The target is a PIN domain-containing protein from Haloarcula.

Target sequence: MTKYVVGSMGYLRYLVDSLPEEASTIFDRAEAGLDVLYAPDVVVGETLYEVAFGGEVAGVALQGNPNDVYRRTVTNGPIDVVALDEHAMAIYASLAEFYEAELHDGLIHAAHRTLDTEAVISNDSHLRQNGVELVWD

Starting minibinder sequence: MTLERLRAVAEEALADRGVRPESIEAVEPASPRHVAAFEARRGRTRYRVYLRLGRESDGVAVLRVEIEELEGDEVVRRYAGLYTLPLP

Predicted starting complex, target first:
């Protein structure tokens, strides 16, 4: 049982079935209960906002509404939502200056540290630049 | 999970796009990850609908559905959504 943090692009690409092969395999394992996918609350909020107002991910139009997406990805799906608590904020405080203009990446990094996950499912170069192991091709 | 029930999910997904197909038939899946695939037609427009099984829990299966809208042999639009199917 391997643990991962899911970034916003990972979540969105899952919704449109456009994940890179390794990330897609991890989501398949999570759907079978073999791996754990943590989505920080900030990532969930951003994803649901894009479902409500965005429209396309990777050239694919999103269908559905935020309530259905939440139920089908969290309640009946592979994603465990985690709230960023005071401990996560303390870790973020030590990371913040490395994430100028990239608040969400800093919070994702803090979640990765707090939850002691194997890697983050994301394509974000700021996370990689700051030493976070990524799963993206 | 029967082909008839999976077709109903495909029809629901097309209906969400405002498509009431004149015909819909099962076709070979494009990937081993698909549990079913369908081709639908409305006028000159064809649609390919691919269904992929997500998580099964609490008496329901989540189906991950992709729709390709085709003009001739070219995919001109893609849509994706999540649907549910009650388990027996």
């Amino acid at each position: 049982m391997t643990k991962y943090v899911v970034g916003s692009m990972g979540y969105l690409r899952y919704l449109v079935d456009s994940l890179p092969e390794e990330a897609s395999t991890i989501f398949d394992r999570a759907e079978a209960g073999l791996d754990v996918l943590y989505a920080p609350d900030v990532v969930v909020g951003e994803t649901l906002y894009e479902v409500a107002f965005g429209g396309e991910v990777a050239g694919v139009a999103l269908q559905g509404n935020p309530n259905d997406v939440y139920r089908r990805t969290v309640t009946n799906g592979p994603i465990d939502v985690v709230a960023l608590d005071e401990h996560a904020m303390a870790i973020y405080a030590s990371l913040a200056e490395f994430y100028e203009a990239e608040l969400h990446d800093g919070l994702i990094h803090a979640a990765h540290r707090t939850l002691d996950t194997e890697a983050v499912i994301s394509n974000d170069s700021h996370l990689r630049q700051n030493g976070v192991e990524l799963v993206w091709d | 999970m029967t082909l008839e029930r999976l077709r109903a999910v495909a029809e629901e997904a097309l209906a969400d796009r405002g498509v009431r197909p004149e015909s819909i038939e099962a076709v070979e899946p494009a990937s081993p990850r698909h549990v079913a695939a369908f081709e639908a037609r409305r006028g000159r427009t064809r649609y390919r609908v691919y269904l992929r099984l997500g998580r099964e829990s609490d008496g329901v299966a989540v189906l991950r559905v992709e729709i390709e809208e085709l003009e001739g042999d070219e995919v001109v639009r893609r849509y994706a959504g999540l649907y549910t199917l009650p388990l027996p």

All structures, and all verdicts on whether a mutation helped binding, were computed rather than measured.

## Variant 1: R55F, R64K

On the binder's third strand, R55 lay against target E31, N76 and G77, hydrogen-bonding to the G77 backbone. On the fourth, R64 touched target Y14 and formed salt bridges with D17 and E31. With R55F and R64K, predicted affinity fell sharply, and no reliable complex emerged. Phenylalanine cannot donate that hydrogen bond, and lysine may bridge several carboxylates less well; either could be responsible.

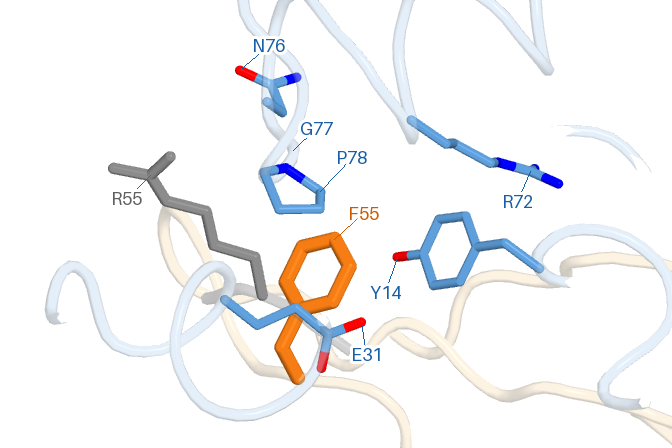
R55F near target E31, N76 and G77, with the old side chain gray, the new one orange and target residues blue. Each close-up shows one of several predicted models, with close polar atoms joined by dashes; the text goes by what most predictions agree on, which may be fewer bonds.

## Variant 2: R78L, A80L

R78L and A80L altered the binder's fifth strand, whose backbone paired with target A61 and Q63. R78 also rested on target V60, and A80 on V16. The modelled interface deteriorated badly, leaving the binder's placement uncertain. Leucine keeps the same backbone groups, so crowding at position 80 or loss of arginine's packing may have disturbed the pairing.

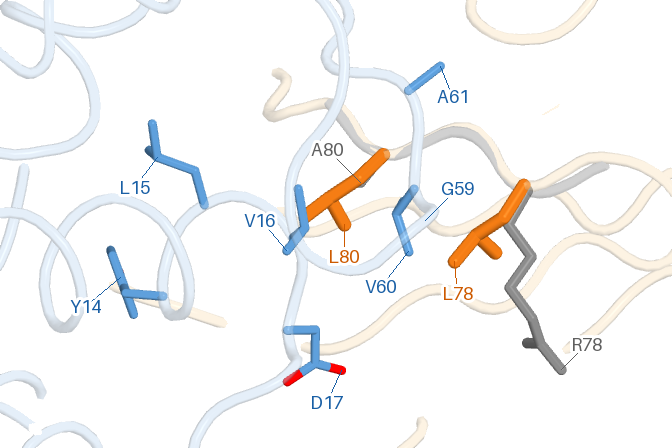
A80L and R78L beside target V16, V60 and A61.

## Variant 3: R64E

R64E reversed the charge that bridged target D17 and E31. Computed binding went down steeply, with no dependable pose. A carboxylate there was probably repelled by the acids that arginine had attracted.

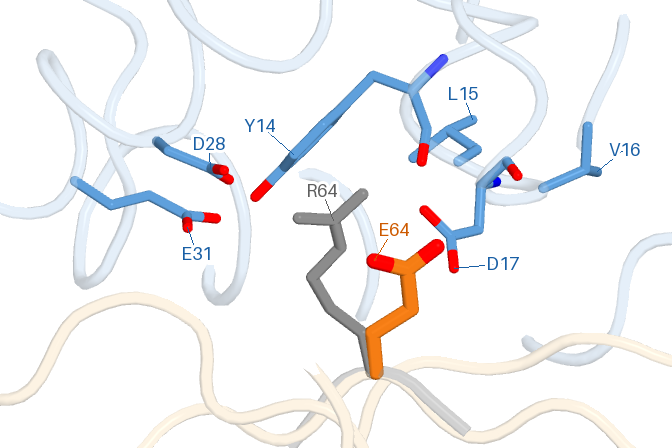
R64E with target Y14, D17, D28 and E31.

## Variant 4: R52N, S57Q, V60I, R78E

Binder R52, on the third strand, formed salt bridges with target D17 and D28, while S57 hydrogen-bonded to N76. Binder V60 had no regular partner, and R78 lay on the target's V60. The variant ranked far lower and could not be placed reliably. Losing two positive charges against an acidic target is a plausible cause, though no mutation was isolated.

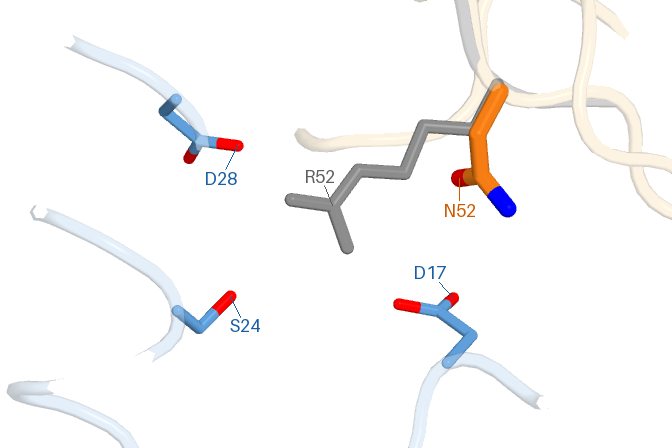
R52N near target D17, S24 and D28.

## Variant 5: Y79H

Y79H replaced a fifth-strand ring that rested on target A61 and Q63. Predicted affinity fell a long way, and the binding mode became uncertain. Histidine, smaller and more polar, may cover this surface poorly.

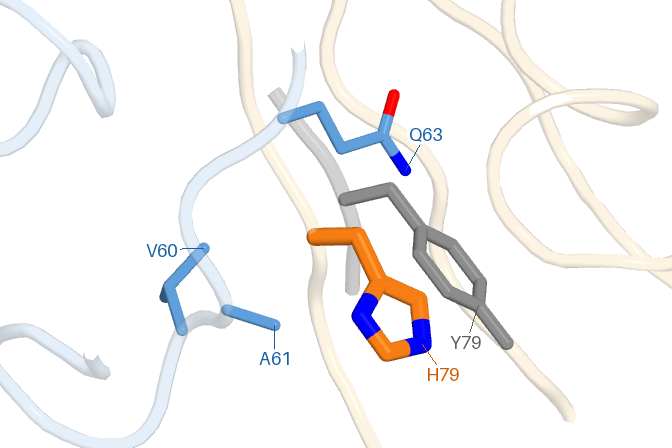
Y79H beside target V60, A61 and Q63.

## Variant 6: R52A

R52A removed the side chain linking target D17 and D28. This alone was expected to hurt greatly, and no convincing complex formed. Those salt bridges probably anchored the binder, so their loss could also account for variant 4.

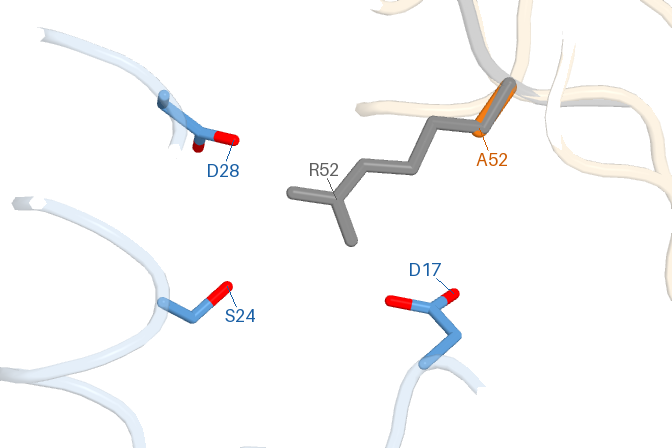
R52A with target D17, S24 and D28.

## Variant 7: S57A

S57A removed the hydroxyl that hydrogen-bonded to target N76. Computed binding went up, and this variant became the baseline. Alanine made no lasting target contact, so the bond was evidently dispensable, but the contacts do not explain the gain.

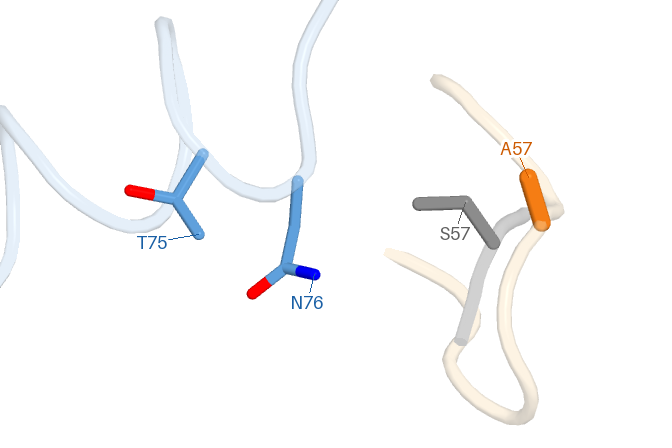
S57A near target T75 and N76.

## Variant 8: R33I, V62Y, R64Y, E66K

In the baseline, the binder's loop residue R33 bonded to target S24 and D28. Along the fourth strand, V62 touched target R72 and N76, R64 bridged D17, D28 and E31, and E66 sat near the like-charged D17. The modelled interface deteriorated severely, with no trustworthy pose. Any benefit from lysine near D17 may have been outweighed by two lost arginines and two bulky rings.

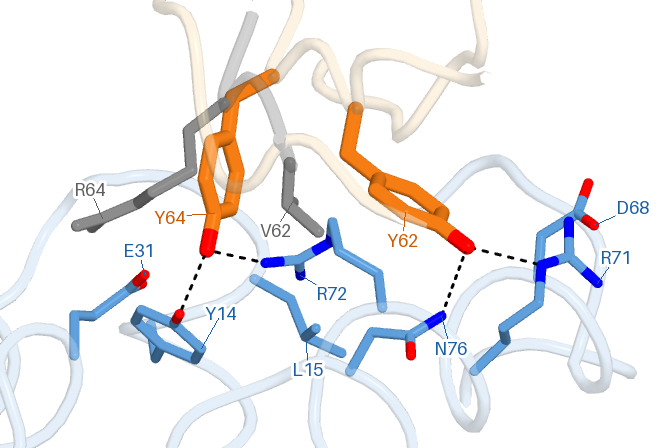
R64Y and V62Y among target Y14, E31, R72 and N76.

## Variant 9: A13Q, R17Y, R64Y, T84W

In the binder's first helix, A13 grazed target Q63 and R17 hydrogen-bonded to it. R64 held the target's acidic cluster, and fifth-strand T84 leaned on R72. This combination ranked much lower, its placement unresolved. Losing the R64 charge again is a likely contributor, although the other mutations cannot be cleared.

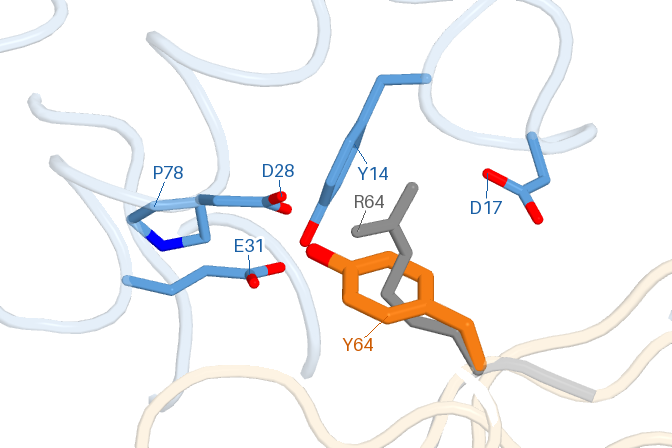
R64Y with target Y14, D17, D28 and E31.

## Variant 10: R33K, R55K, Y79F, T84D

Binder R33 had engaged target S24 and D28, R55 the E31, N76 and G77 patch, Y79 both A61 and Q63, and T84 the R72 side chain. Predicted affinity rose, and all four mutations entered the baseline. K33 kept the D28 salt bridge but lost the S24 bond, while K55 and F79 preserved their predecessors' contacts. D84 added salt bridges to target R71 and R72, a plausible source of the gain that this variant alone could not establish.

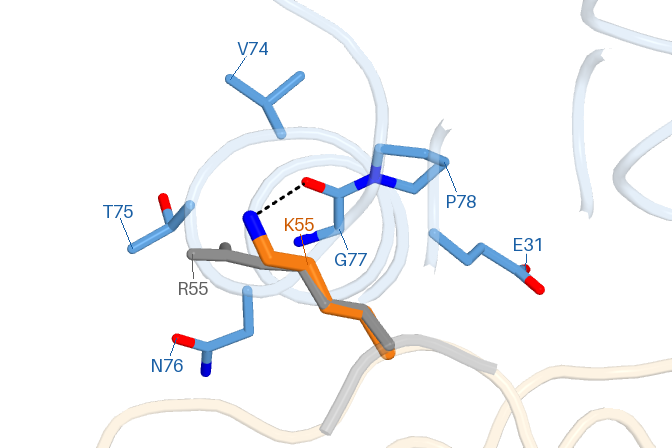
R55K beside target E31, N76 and G77.

## Variant 11: R7L, G54A, G81E, L82F

Binder R7, in the first helix, had no consistent target contact. On the strands, G54 brushed target E31, G81 brushed L15 and Q63, and L82 lay against R72, hydrogen-bonding to it through its own backbone. Computed binding dropped heavily, and no pose was credible. Enlarging three interface residues may have crowded the target or strained the binder's sheet.

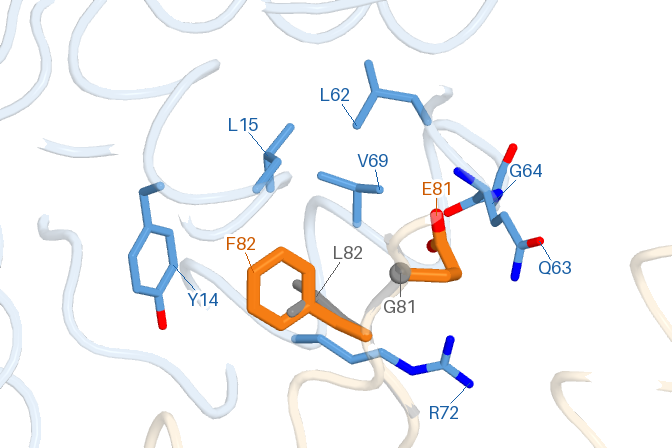
L82F and G81E near target L15, Q63 and R72.

## Variant 12: G54A, A57N, V62L, L82F

Binder V62 and L82 both rested on target R72, G54 skimmed E31, and A57 had no stable partner. Together, these mutations were expected to hurt substantially, and the complex was poorly defined. Extra bulk around R72 may be the cause, but G54A, also shared with variant 11, remained a suspect.

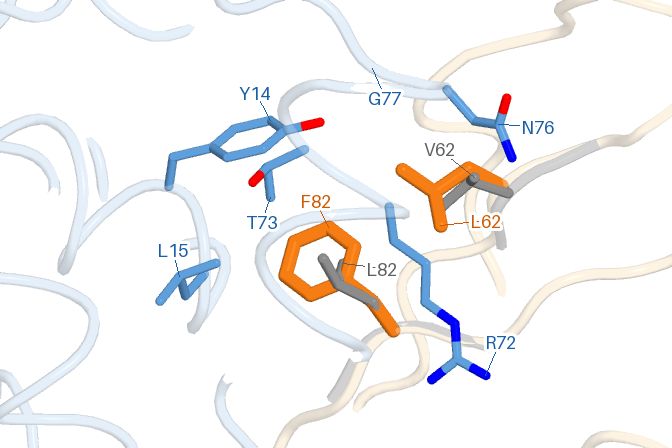
L82F and V62L with target L15, R72 and N76.

## Variant 13: D84A

D84A removed the carboxylate paired with target R71 and R72. Predicted affinity fell steeply, with no reliable placement. This suggests that the baseline depended on those salt bridges and supports a role for T84D in variant 10, although alanine also lacks the original threonine's bulk and hydroxyl.

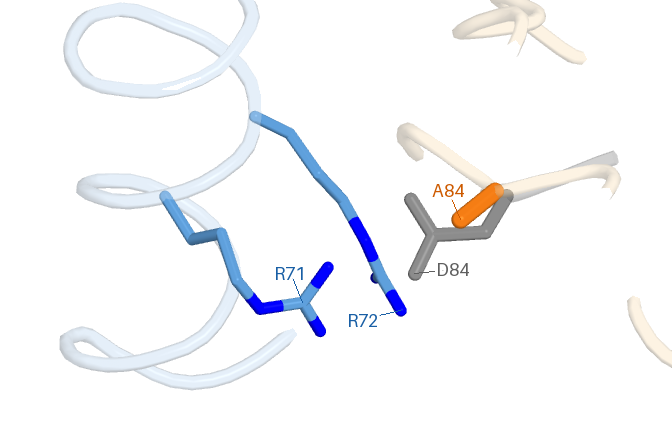
D84A beside target R71 and R72.

## Variant 14: F79Y

F79Y restored the hydroxyl to the ring lying on target A61 and Q63. Computed binding held about level, and the baseline kept F79. Tyrosine made the same contacts. Given the histidine result, a six-membered aromatic ring seemed to matter more than the hydroxyl.

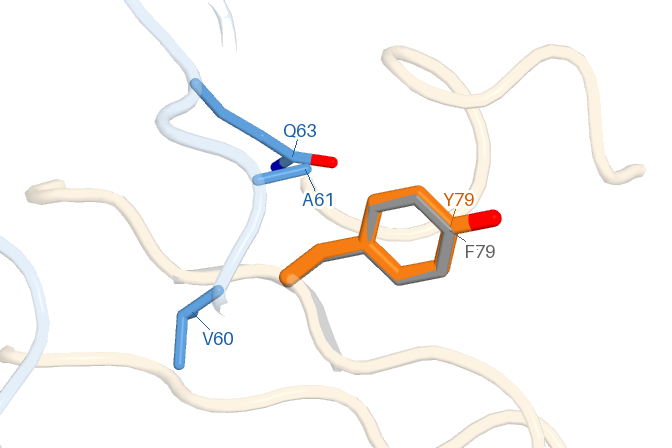
F79Y with target V60, A61 and Q63.

## Variant 15: R7L, E28P, K55R, F79Y

Binder R7 and loop residue E28 had no persistent target contacts. K55 lay on target E31, N76 and G77, and F79 on A61 and Q63. The variant ranked about the same and was not carried forward. L7 and P28 stayed clear of the target, Y79 matched F79, and R55 kept the packing without the G77 hydrogen bond. Either long, basic side chain appeared to suit position 55.

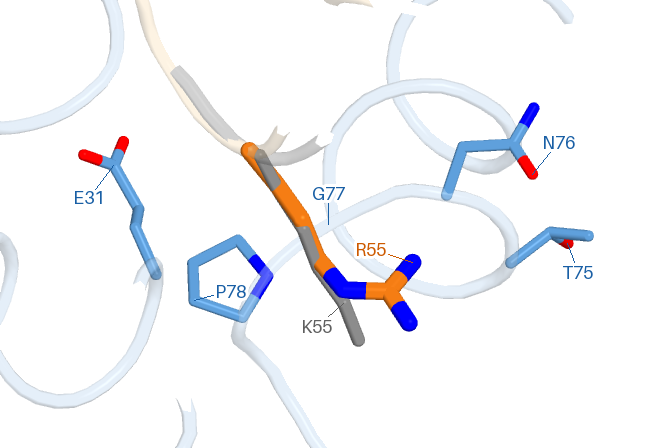
K55R near target E31, N76 and G77.

## Variant 16: L82K

L82K put a positive charge where leucine had nestled against target R72. The modelled interface deteriorated drastically and lost its defined pose. Lysine could still offer the backbone hydrogen bond, so repulsion from R72 or poorer nonpolar packing is the likelier explanation.

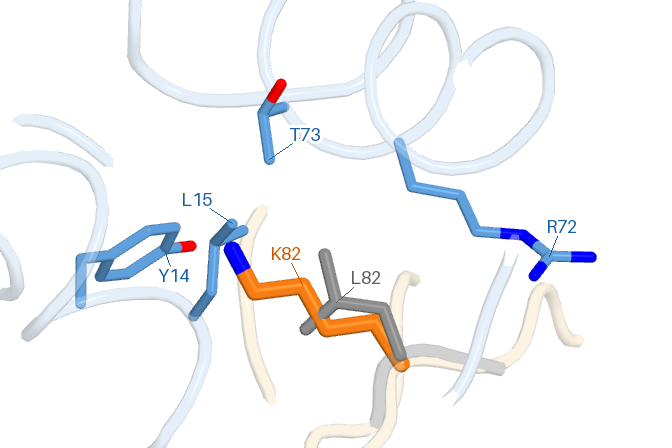
L82K with target L15, R72 and T73.

## Variant 17: D16S, R64Y, I67T, A80L

Binder D16, in the first helix, and I67, on the fourth strand, made only glancing contact with target Q63. R64 bridged the three target acids, and A80 sat against V16. Computed binding went far down, leaving the pose in doubt. R64Y and A80L had each appeared in earlier low-ranking variants, so lost charge and crowding are both plausible, though neither mutation was tried alone.

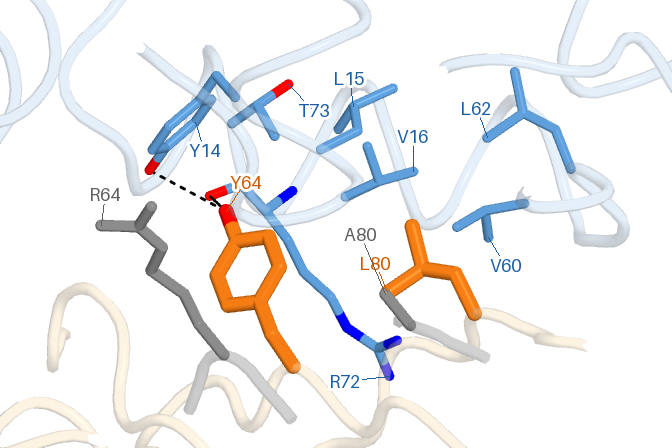
R64Y and A80L near target Y14, L15 and V16.

## Variant 18: A57S, E66V

Binder A57 had no steady partner, while E66 held a negative charge close to target D17. With A57S and E66V, the modelled interface improved, and both were kept. S57 only grazed target N76, whereas V66 settled against D17. Since serine had earlier ranked below alanine, relief of repulsion at position 66 is the likelier reason, although E66V was not isolated.

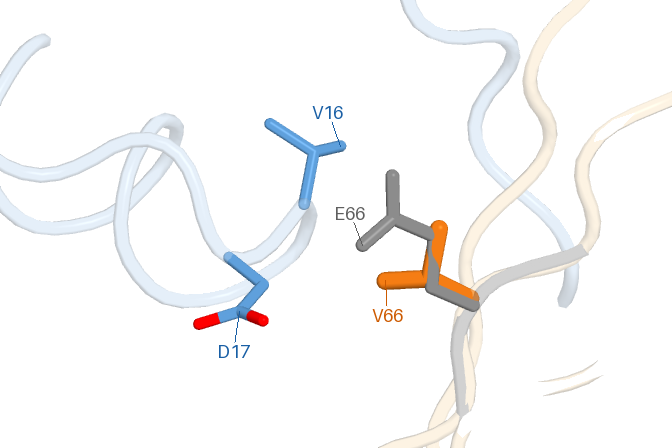
E66V beside target V16 and D17.

## What the predictions favor

Variant 18 was the best design overall. It differed from the start by R33K, R55K, E66V, Y79F and T84D, and had far higher predicted affinity and a confidently modelled interface.

Final sequence: MTLERLRAVAEEALADRGVRPESIEAVEPASPKHVAAFEARRGRTRYRVYLRLGKESDGVAVLRVVIEELEGDEVVRRFAGLYDLPLP

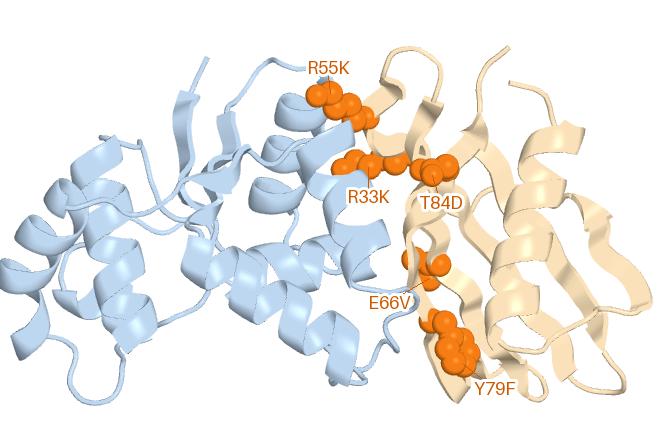
The final complex, with the target pale blue, the binder pale orange and side chains that differ from the start as orange spheres.

The predictions favor matching two oppositely charged target patches. The acidic D17, D28 and E31 called for arginines at binder positions 52 and 64, supported by arginine or lysine at 33 and 55 and, probably, a neutral residue such as valine at 66. The basic R71 and R72 suited aspartate at binder position 84, with V62 and L82 providing nonpolar packing on R72.

The best models also kept the backbone of binder residues 78 and 80 paired with target A61 and Q63, a phenylalanine or tyrosine at 79, and hydrogen bonds from binder R17 and Y83 to Q63.

The predictions argue most directly against removing the charge at binder position 52 or 84, reversing it at 64, and placing histidine at 79 or lysine at 82. Larger side chains at 54, 62, 80, 81 and 82 also look risky, though that evidence came only from combined mutations.